Substitutions in an antibody Fv directed at cytochrome c oxidase assembly factor 6 homolog

The target is cytochrome c oxidase assembly factor 6 homolog, from Rhabditomorpha.

Target sequence: MSQPEPSLKSERRKCYEARDKYVDCIDKFLAQGKNEQEAEKACRAERKEFNGDCPTSWVNHFIRKYQFERYKKTLAEQGVNIADKNALSE

Starting Fv, numbered sequentially along each chain: VH: EVQLLESGGGLVQPGGSLRLSCAASGFTFSKYDMSWVRQAPGKGLEWVSAINQDGSKTYYADSVKGRFTISRDNSKNTLYLQMNSLRAEDTAVYYCAKGHQLMEYWGQGTLVTVSS VL: DIQMTQSPSSLSASVGDRVTITCRASQSVLIYLNWYQQKPGKAPKLLIYAAANLHSGVPSRFSGSGSGTDFTLTISSLQPEDFATYYCQQVYDIKSLTFGQGTKVEIK

The two are predicted to dock like this:
């Protein structure tokens, strides 16, 4: 018998909502012309909720991937296109 | 092959001026942000300045702000650093680098010596 | 400005040794940290970007890890060509791209 699905679905929804609120907060401040440092400072409460509402491993994985994709976008605006160079080499 | 060749270094007295040039080849110069980085003899690296693709945005380290001006001429594939009011602490090898928040390729550097 | 502090400032090692260099930021720089290698008389070369991603052509014996304030560059088996000075650089603050002071890796 699997564990209660409604509670698990509710926990996943809460986690995803907190994740999306954090991303929306960051994107809002970047669109206003804030740099990454300023946006992270302004979104500290949203980050704390995300940390609290999701499994730590999901937060760590998402944050690293989100930050890498953000960096990749920023570099592309500066003319640099980075890919997974290890995948091309391997 | 990406190539960056700095020139214009030399000996100058405090308060003097120099203009550095960086000739770029092997890539589409106008599509990239560019940077200057310096290294005092026997010391570590210090980022100096960056400029975006069309020159509309410029960035400076606090140590050089107001004295140095970065610019570019995309028709000549050349990056410039105008250095005014030079001080002894500006003595360094100056590198041209392709990029801003990622400096993939660097020139060989040109030495600026500020001494009386 | 965000200060970047490398440890150690220098080390001596033998070919085949595992070498670990750390870089500590005075405040979080997220994953926006790059590593460079510089040999005497030469310009720096990019090794690692975004804390852990190898630049094209960099041997797999190099690896990077960390996020926030604490970062590590590891050389799993030191080769003769790896004797150089290594610099970390934070690229989190677009207006002030500070480098660590460098770590010199010397032959023992």
């Amino acid at each position: 018998m699997s564990q209660p699905e409604p509670s698990l679905k509710s926990e996943r929804r809460k986690c995803y909502e907190a994740r999306d609120k954090y991303v929306d907060c960051i994107d809002k401040f970047l669109a206003q012309g804030k740099n990454e440092q300023e946006a992270e400072k302004a979104c500290r409460a949203e980050r704390k909720e995300f940390n609290g509402d999701c499994p730590t491993s999901w937060v760590n994985h998402f944050i690293r991937k989100y930050q890498f994709e953000r960096y990749k976008k920023t570099l592309a605006e500066q003319g640099v296109n980075i890919a997974d160079k290890n995948a091309l080499s391997e | 092959e990406v190539q960056l060749l700095e020139s214009g270094g030399g000996l100058v007295q405090p308060g003097g001026s120099l203009r550095l040039s960086c000739a770029a080849s092997g890539f589409t110069f106008s599509k990239y942000d560019m940077s200057w980085v310096r290294q005092a003899p026997g010391k570590g690296l210090e980022w100096v300045s960056a400029i975006n693709q069309d020159g509309s945005k410029t960035y400076y380290a606090d140590s050089v702000k107001g004295r140095f001006t970065i610019s570019r001429d995309n028709s000549k594939n050349t990056l410039y650093l105008q250095m005014n009011s030079l001080r002894a602490e500006d003595t360094a090898v100056y590198y041209c680098a392709k990029g801003h928040q990622l400096m993939e390729y660097w020139g060989q550097g040109t030495l600026v010596t500020v001494s009386s | 400005d965000i200060q970047m502090t490398q440890s150690p400032s220098s080390l001596s090692a033998s070919v085949g040794d595992r070498v670990t260099i750390t870089c500590r930021a005075s405040q979080s720089v997220l994953i926006y940290l790059n590593w460079y290698q510089q040999k005497p008389g030469k310009a720096p070369k990019l090794l690692i970007y975004a804390a852990a991603n190898l630049h094209s052509g960099v041997p797999s014996r190099f690896s990077g890890s960390g996020s926030g304030t604490d970062f590590t560059l590891t050389i799993s088996s030191l080769q003769p060509e790896d004797f150089a000075t290594y610099y970390c650089q934070q690229v989190y603050d677009i207006k002030s791209l500070t480098f660590g002071q460098g770590t010199k890796v010397e032959i023992k």

All structures, and all gains, losses and neutral effects, are computed rather than measured.

The first candidate changes light-chain I to T at position 31 (CDR-L1) and Y to N at position 92 (CDR-L3). I31 rests against target R64, Q67 and F68, and Y92 against target E36 and Q37. The pair appears to leave predicted affinity where it was, so the starting design remains the parent sequence. T31 keeps a backbone hydrogen bond to Q67 and adds a side-chain bond, while N92 bonds to Q37. These polar contacts may offset the lost packing.

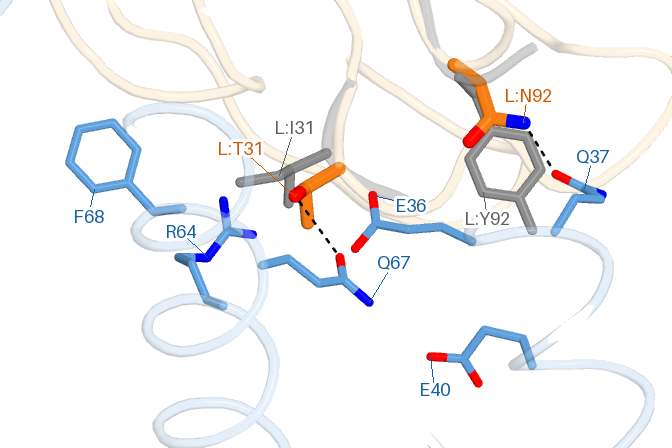
Light-chain I31T and Y92N near target E36, Q37, Q67 and F68, with old side chains gray, new ones orange and target residues blue. Here and below, any dashes link polar atoms that lie close in one sampled model; the text follows the consensus of the predictions, so the two can differ.

The next candidate combines heavy-chain L to E at position 102 (CDR-H3) with light-chain L to R at position 30 (CDR-L1). L102 contacts target L75, and L30 contacts target E36 and Q67. In the prediction, this variant performs far worse than the parent sequence and is discarded. No reliable binding arrangement emerges. A carboxylate beside nonpolar L75 is a plausible cause, but R30 may also contribute.

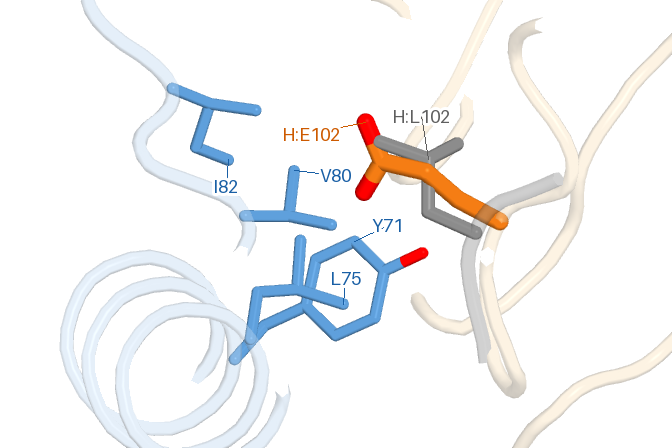
Heavy-chain L102E, overlaid on the parent pose, with target Y71, L75, V80 and I82.

Two light-chain substitutions follow, A to Q at position 51 (CDR-L2) and K to H at position 95 (CDR-L3). Neither original residue has a persistent target contact. Relative to the parent sequence, predicted binding is about equivalent, and neither is kept. Q51 only grazes target R64 and H95 makes no stable contact, which probably explains the indifference.

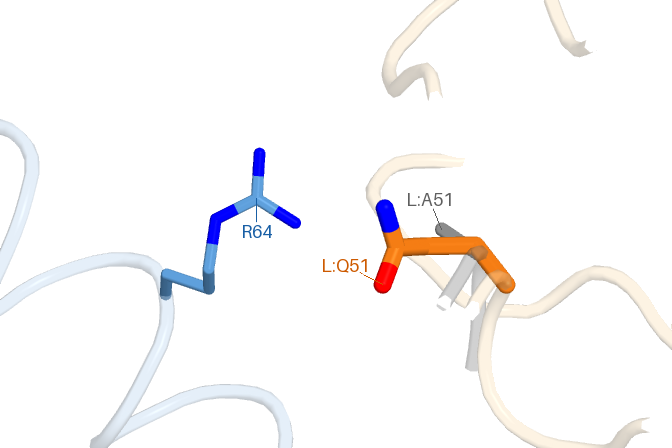
Light-chain A51Q with target R64.

Another candidate changes light-chain Y to R at position 92 and I to D at position 94, both in CDR-L3. Y92 lies against target E36 and Q37, while I94 only brushes target Q78. The predicted result is an improvement, and this becomes the parent sequence. R92 has marginal contact with Q37, and D94 has no lasting partner. Elsewhere, light-chain N53 leaves target F68, and both N53 and L54 gain hydrogen bonds to target K85. The local contacts do not explain the gain, and neither substitution can be credited alone.

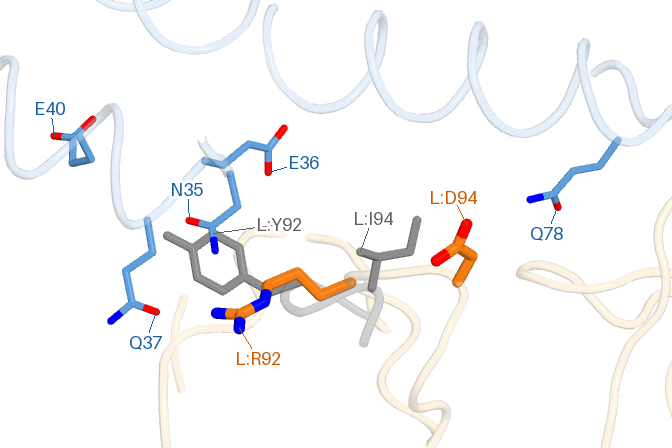
Light-chain Y92R and I94D with target E36, Q37, E40 and Q78.

Light-chain A to F at position 50 enlarges a CDR-L2 residue that sits against target F68 and Y71. The substitution greatly weakens predicted binding and is rejected. F50 additionally reaches target L75 and I82, but hydrogen bonds from light-chain I31 to target Q67 and light-chain N34 to target Y71 disappear, as does the contact of light-chain Y49 with F68. The ring probably crowds a closely fitted site, displacing its neighbors.

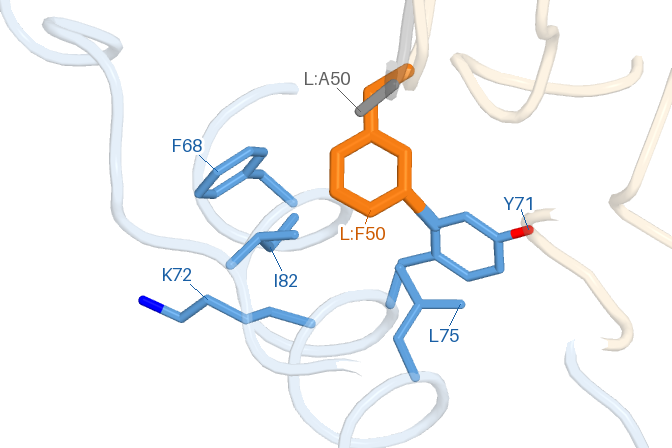
Light-chain A50F with target F68, Y71, L75 and I82.

Light-chain L to S at position 54 alters a CDR-L2 residue whose backbone hydrogen-bonds to target K85. Computed binding after the substitution is about the same, and L54 stays. S54 retains only a faint contact with K85, suggesting that this bond contributes little.

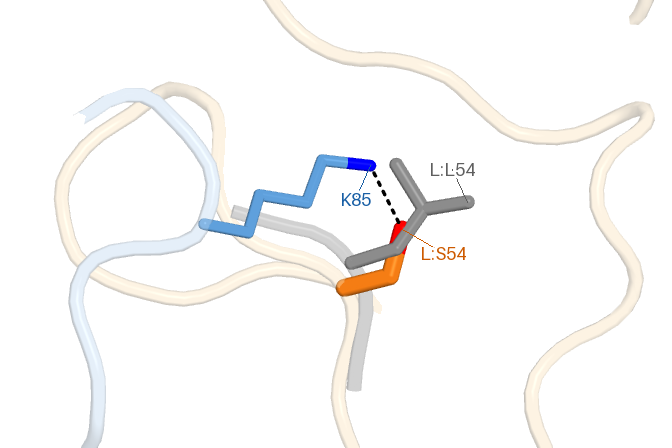
Light-chain L54S with target K85.

Light-chain Y to F at position 49 removes a hydroxyl from the framework. Y49 lies against target F68 and I82 and hydrogen-bonds to the target A83 backbone. Predicted affinity seems essentially unchanged, and the parent sequence stands. F49 preserves the packing, but the A83 bond is lost, along with those from light-chain N53 and L54 to target K85. The ring likely matters more than these bonds to the target's loop.

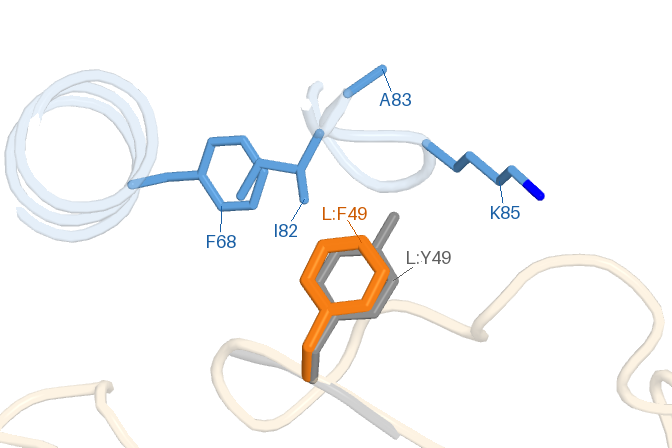
Light-chain Y49F with target F68, I82, A83 and K85.

The next candidate pairs light-chain I to T at position 31 with Y to V at position 32, both in CDR-L1. I31 contacts target Q67 and F68. Y32 lies against target E36, Q67 and Y71, hydrogen-bonding to E36 and the Q67 backbone. This variant is predicted to perform worse than the parent sequence and is dropped. T31 now touches only target R64, and V32 only Y71. Shortening both neighbors plausibly loosens the loop's hold on Q67.

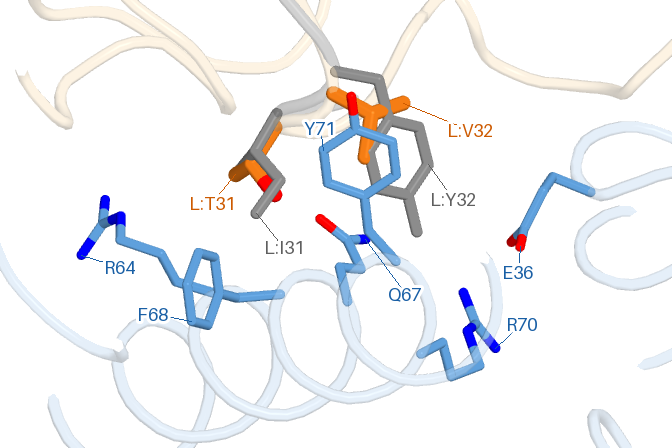
Light-chain Y32V and I31T with target E36, R64, Q67, F68 and Y71.

Heavy-chain D to H at position 33 (CDR-H1) is combined with light-chain Y to L at position 32. D33 contacts target Q78 and shares a backbone-to-backbone hydrogen bond with it, while Y32 engages target E36, Q67 and Y71. Compared with the parent sequence, modelled binding is roughly equivalent, and the pair is not retained. H33 preserves the Q78 interactions, as suits a backbone-mediated bond. L32 keeps only Y71, but light-chain I31 and G66 gain contacts with target R64 that may compensate. The tyrosine's hydrogen bonds are thus dispensable in this combination.

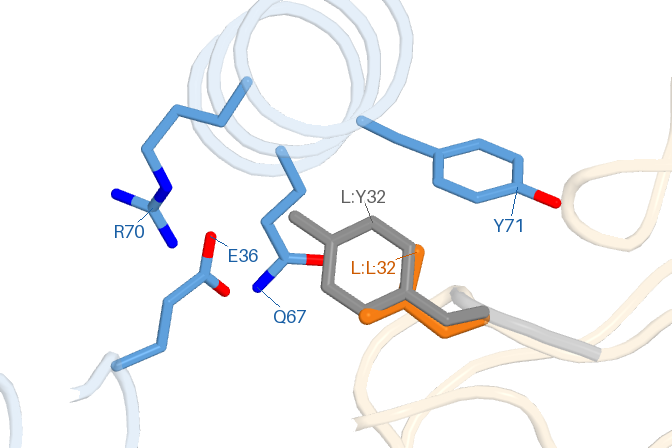
Light-chain Y32L with target E36, Q67, R70 and Y71.

Light-chain L to P at position 30 accompanies light-chain N to I at position 53 (CDR-L2). L30 touches target E36 and Q67, and N53 bonds to the target K85 backbone. The computed result is a neutral change, leaving the parent sequence in place. P30 retains only Q67, and light-chain I31 loses its backbone bond to that residue. I53 trades its hydrogen bond for nonpolar contact with target F68, possibly balancing the losses.

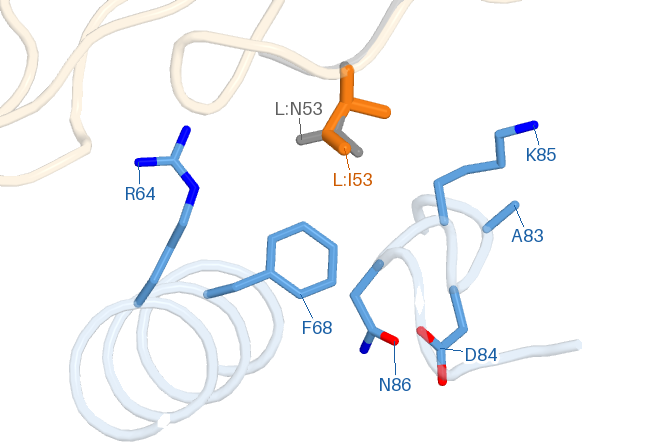
Light-chain N53I with target F68, A83 and K85.

Light-chain V to Y at position 91 replaces a CDR-L3 residue in contact with target Y71. The substitution sharply weakens predicted binding and is discarded. The complex cannot be modelled with confidence, so new contacts are unknown. The space beside Y71 probably cannot hold a second large ring.

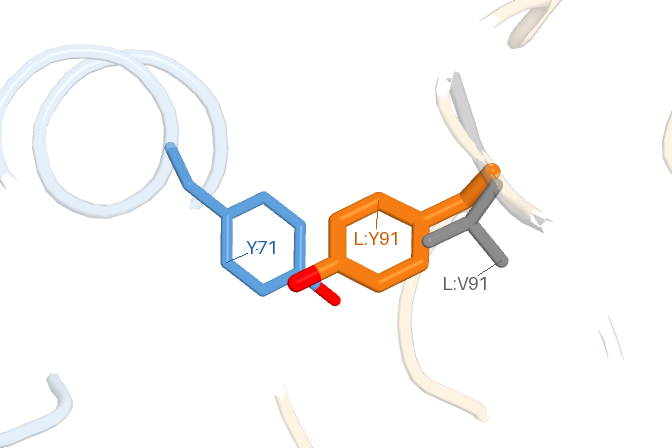
Light-chain V91Y, overlaid on the parent pose, with target Y71.

Light-chain R to E at position 92 reverses the charge of a residue that skims target Q37. Predicted binding afterward is much the same, and R92 stays. E92 settles against Q37, and the light-chain S28 backbone gains a hydrogen bond to it. This argues against positive charge at position 92 as the source of the earlier gain.

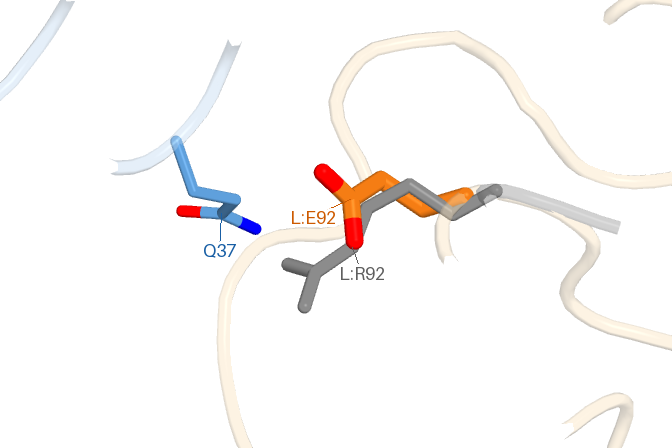
Light-chain R92E with target Q37.

Heavy-chain L to V at position 102 is paired with light-chain I to Y at position 31. L102 touches target L75, and I31 touches target Q67 and F68, with a backbone bond to Q67. The pair appears to leave predicted affinity lower and is rejected. V102 contacts target L75 and V80. Y31 reaches target L88 and bonds to the F68 backbone instead of Q67, and light-chain R92 forms a salt bridge with target E36. However, heavy-chain Q101 loses its backbone bond to target Y71, and light-chain L30 leaves E36. Either substitution could be shifting the fit unfavorably.

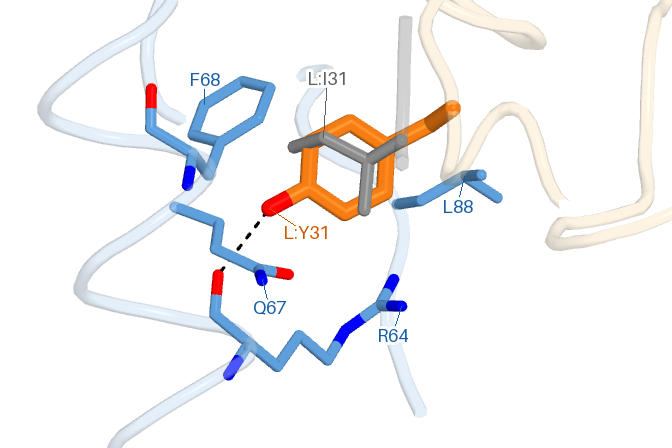
Light-chain I31Y with target R64, Q67, F68 and L88.

Heavy-chain Y to Q at position 32 changes a CDR-H1 residue lying over target G79 and V80. This variant is computed to perform on par with the parent sequence and is not carried forward. Q32 gives up V80 but stays against G79 and hydrogen-bonds to its backbone, apparently an even exchange.

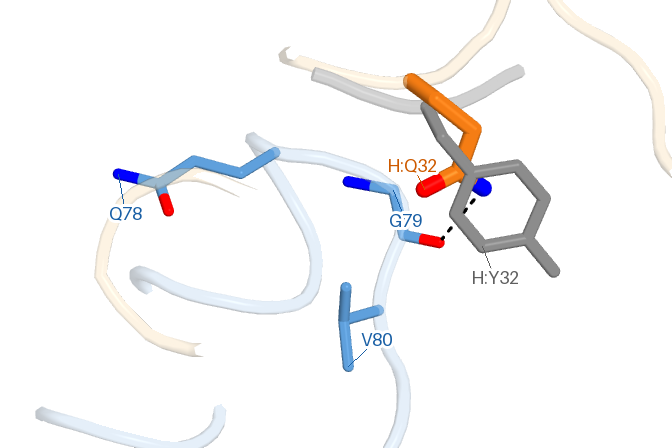
Heavy-chain Y32Q with target Q78, G79 and V80.

Light-chain L to F at position 30 enlarges the residue touching target E36 and Q67. Relative to the parent sequence, predicted binding is stronger, and this candidate becomes the new parent. F30 keeps both contacts and extends to target Q37 and E40, while the light-chain G66 backbone gains a hydrogen bond to target R64. The broad ring likely covers more of the methylene groups of these polar helical residues without displacing its neighbors.

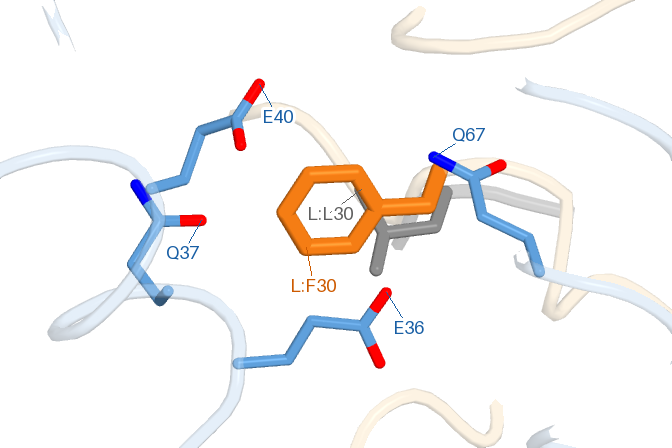
Light-chain L30F with target E36, Q37, E40 and Q67.

Light-chain I to N at position 31 replaces a residue that contacts target R64, Q67 and F68 and has a backbone bond to Q67. The predicted result is a large setback, and I31 stays. N31 keeps only F68. Light-chain F30 loses target Q37, and light-chain Y49 loses F68 and its bond to target A83. Since T is tolerated in one combination, a beta-branched shape, which I and T share and N and Y lack, may help position this loop.

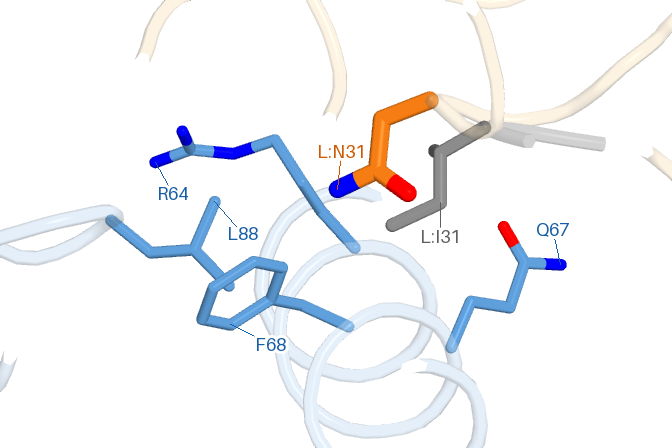
Light-chain I31N with target R64, Q67, F68 and L88.

Heavy-chain K to Q at position 31 (CDR-H1) is combined with light-chain L to Q at position 54. K31 grazes target Q78 and G79, and the L54 backbone bonds to target K85. The pair has no clear effect on predicted binding and is not kept. Both contact patterns persist, suggesting that neither side chain contributes much.

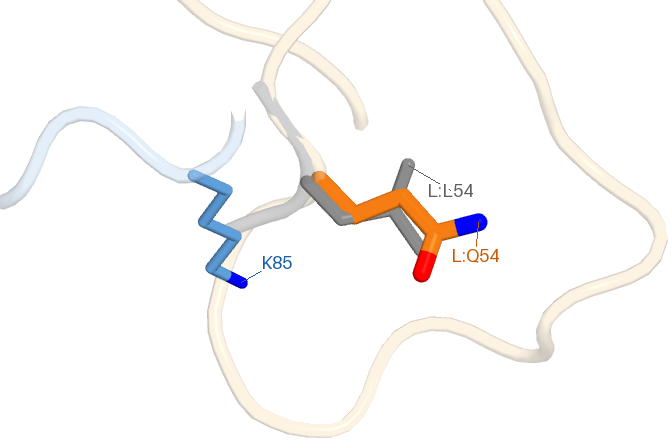
Light-chain L54Q with target K85.

A further candidate changes Y to H at heavy-chain position 32 and Y to F at light-chain position 32. The heavy-chain tyrosine covers target G79 and V80. The light-chain tyrosine contacts target E36, Q67 and Y71, hydrogen-bonding to E36 and Q67. Predicted binding after these substitutions is weaker, and both are rejected. H32 trades V80 for a bond to the G79 backbone, as the neutral Q32 did. F32 keeps its packing but loses its hydrogen bonds, and light-chain I31 loses its bond to Q67. These losses may contribute, but L32 was tolerated without the hydroxyl, so the cause remains uncertain.

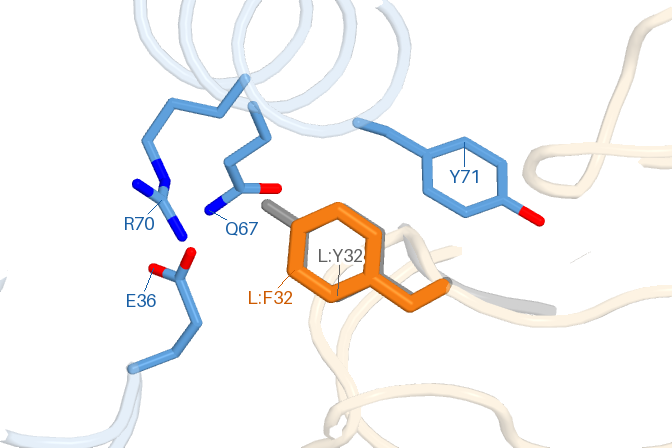
Light-chain Y32F with target E36, Q67, R70 and Y71.

The best design carries light-chain L to F at position 30, Y to R at position 92 and I to D at position 94. It is predicted to bind better than the starting Fv, with a confidently modelled interface in which R92 hydrogen-bonds to target Q37.

Final sequence: VH: EVQLLESGGGLVQPGGSLRLSCAASGFTFSKYDMSWVRQAPGKGLEWVSAINQDGSKTYYADSVKGRFTISRDNSKNTLYLQMNSLRAEDTAVYYCAKGHQLMEYWGQGTLVTVSS VL: DIQMTQSPSSLSASVGDRVTITCRASQSVFIYLNWYQQKPGKAPKLLIYAAANLHSGVPSRFSGSGSGTDFTLTISSLQPEDFATYYCQQVRDDKSLTFGQGTKVEIK

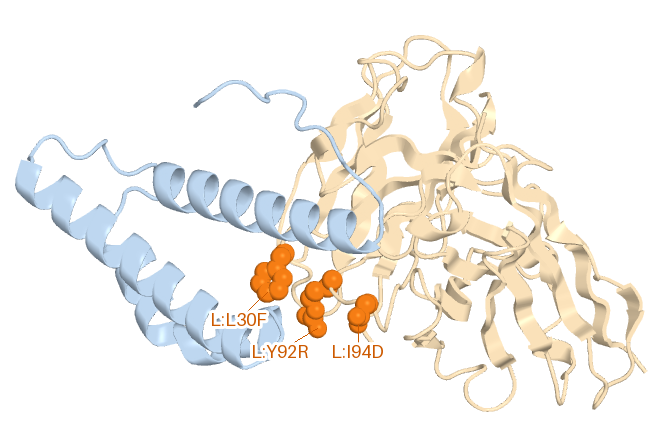
The final complex, with the target pale blue, the binder pale orange and side chains that differ from the start as orange spheres.

The predictions favor a close fit around target Q67, F68 and Y71. In the light chain, this means aromatic F30 spanning target E36, Q37, E40 and Q67, branched I31, and small A50 and V91 beside Y71. Y32 is the safest choice at its position, although L is tolerated in one combination. Position 49 accepts Y or F against target F68 and I82, and N34 supplies a hydrogen bond to Y71. In the heavy chain, D33, Q53, H100 and Q101 engage target E77 and Q78, and nonpolar L102 meets target L75, though none of these was varied alone. Heavy-chain positions 31 and 32 and light-chain positions 54 and 92 accept polar replacements.

The predictions disfavor large rings at light-chain positions 50 and 91, N at light-chain position 31, and the pairing of heavy-chain E102 with light-chain R30. Added bulk is favored where it extends the contact surface, as F30 does, and not where it displaces existing interactions.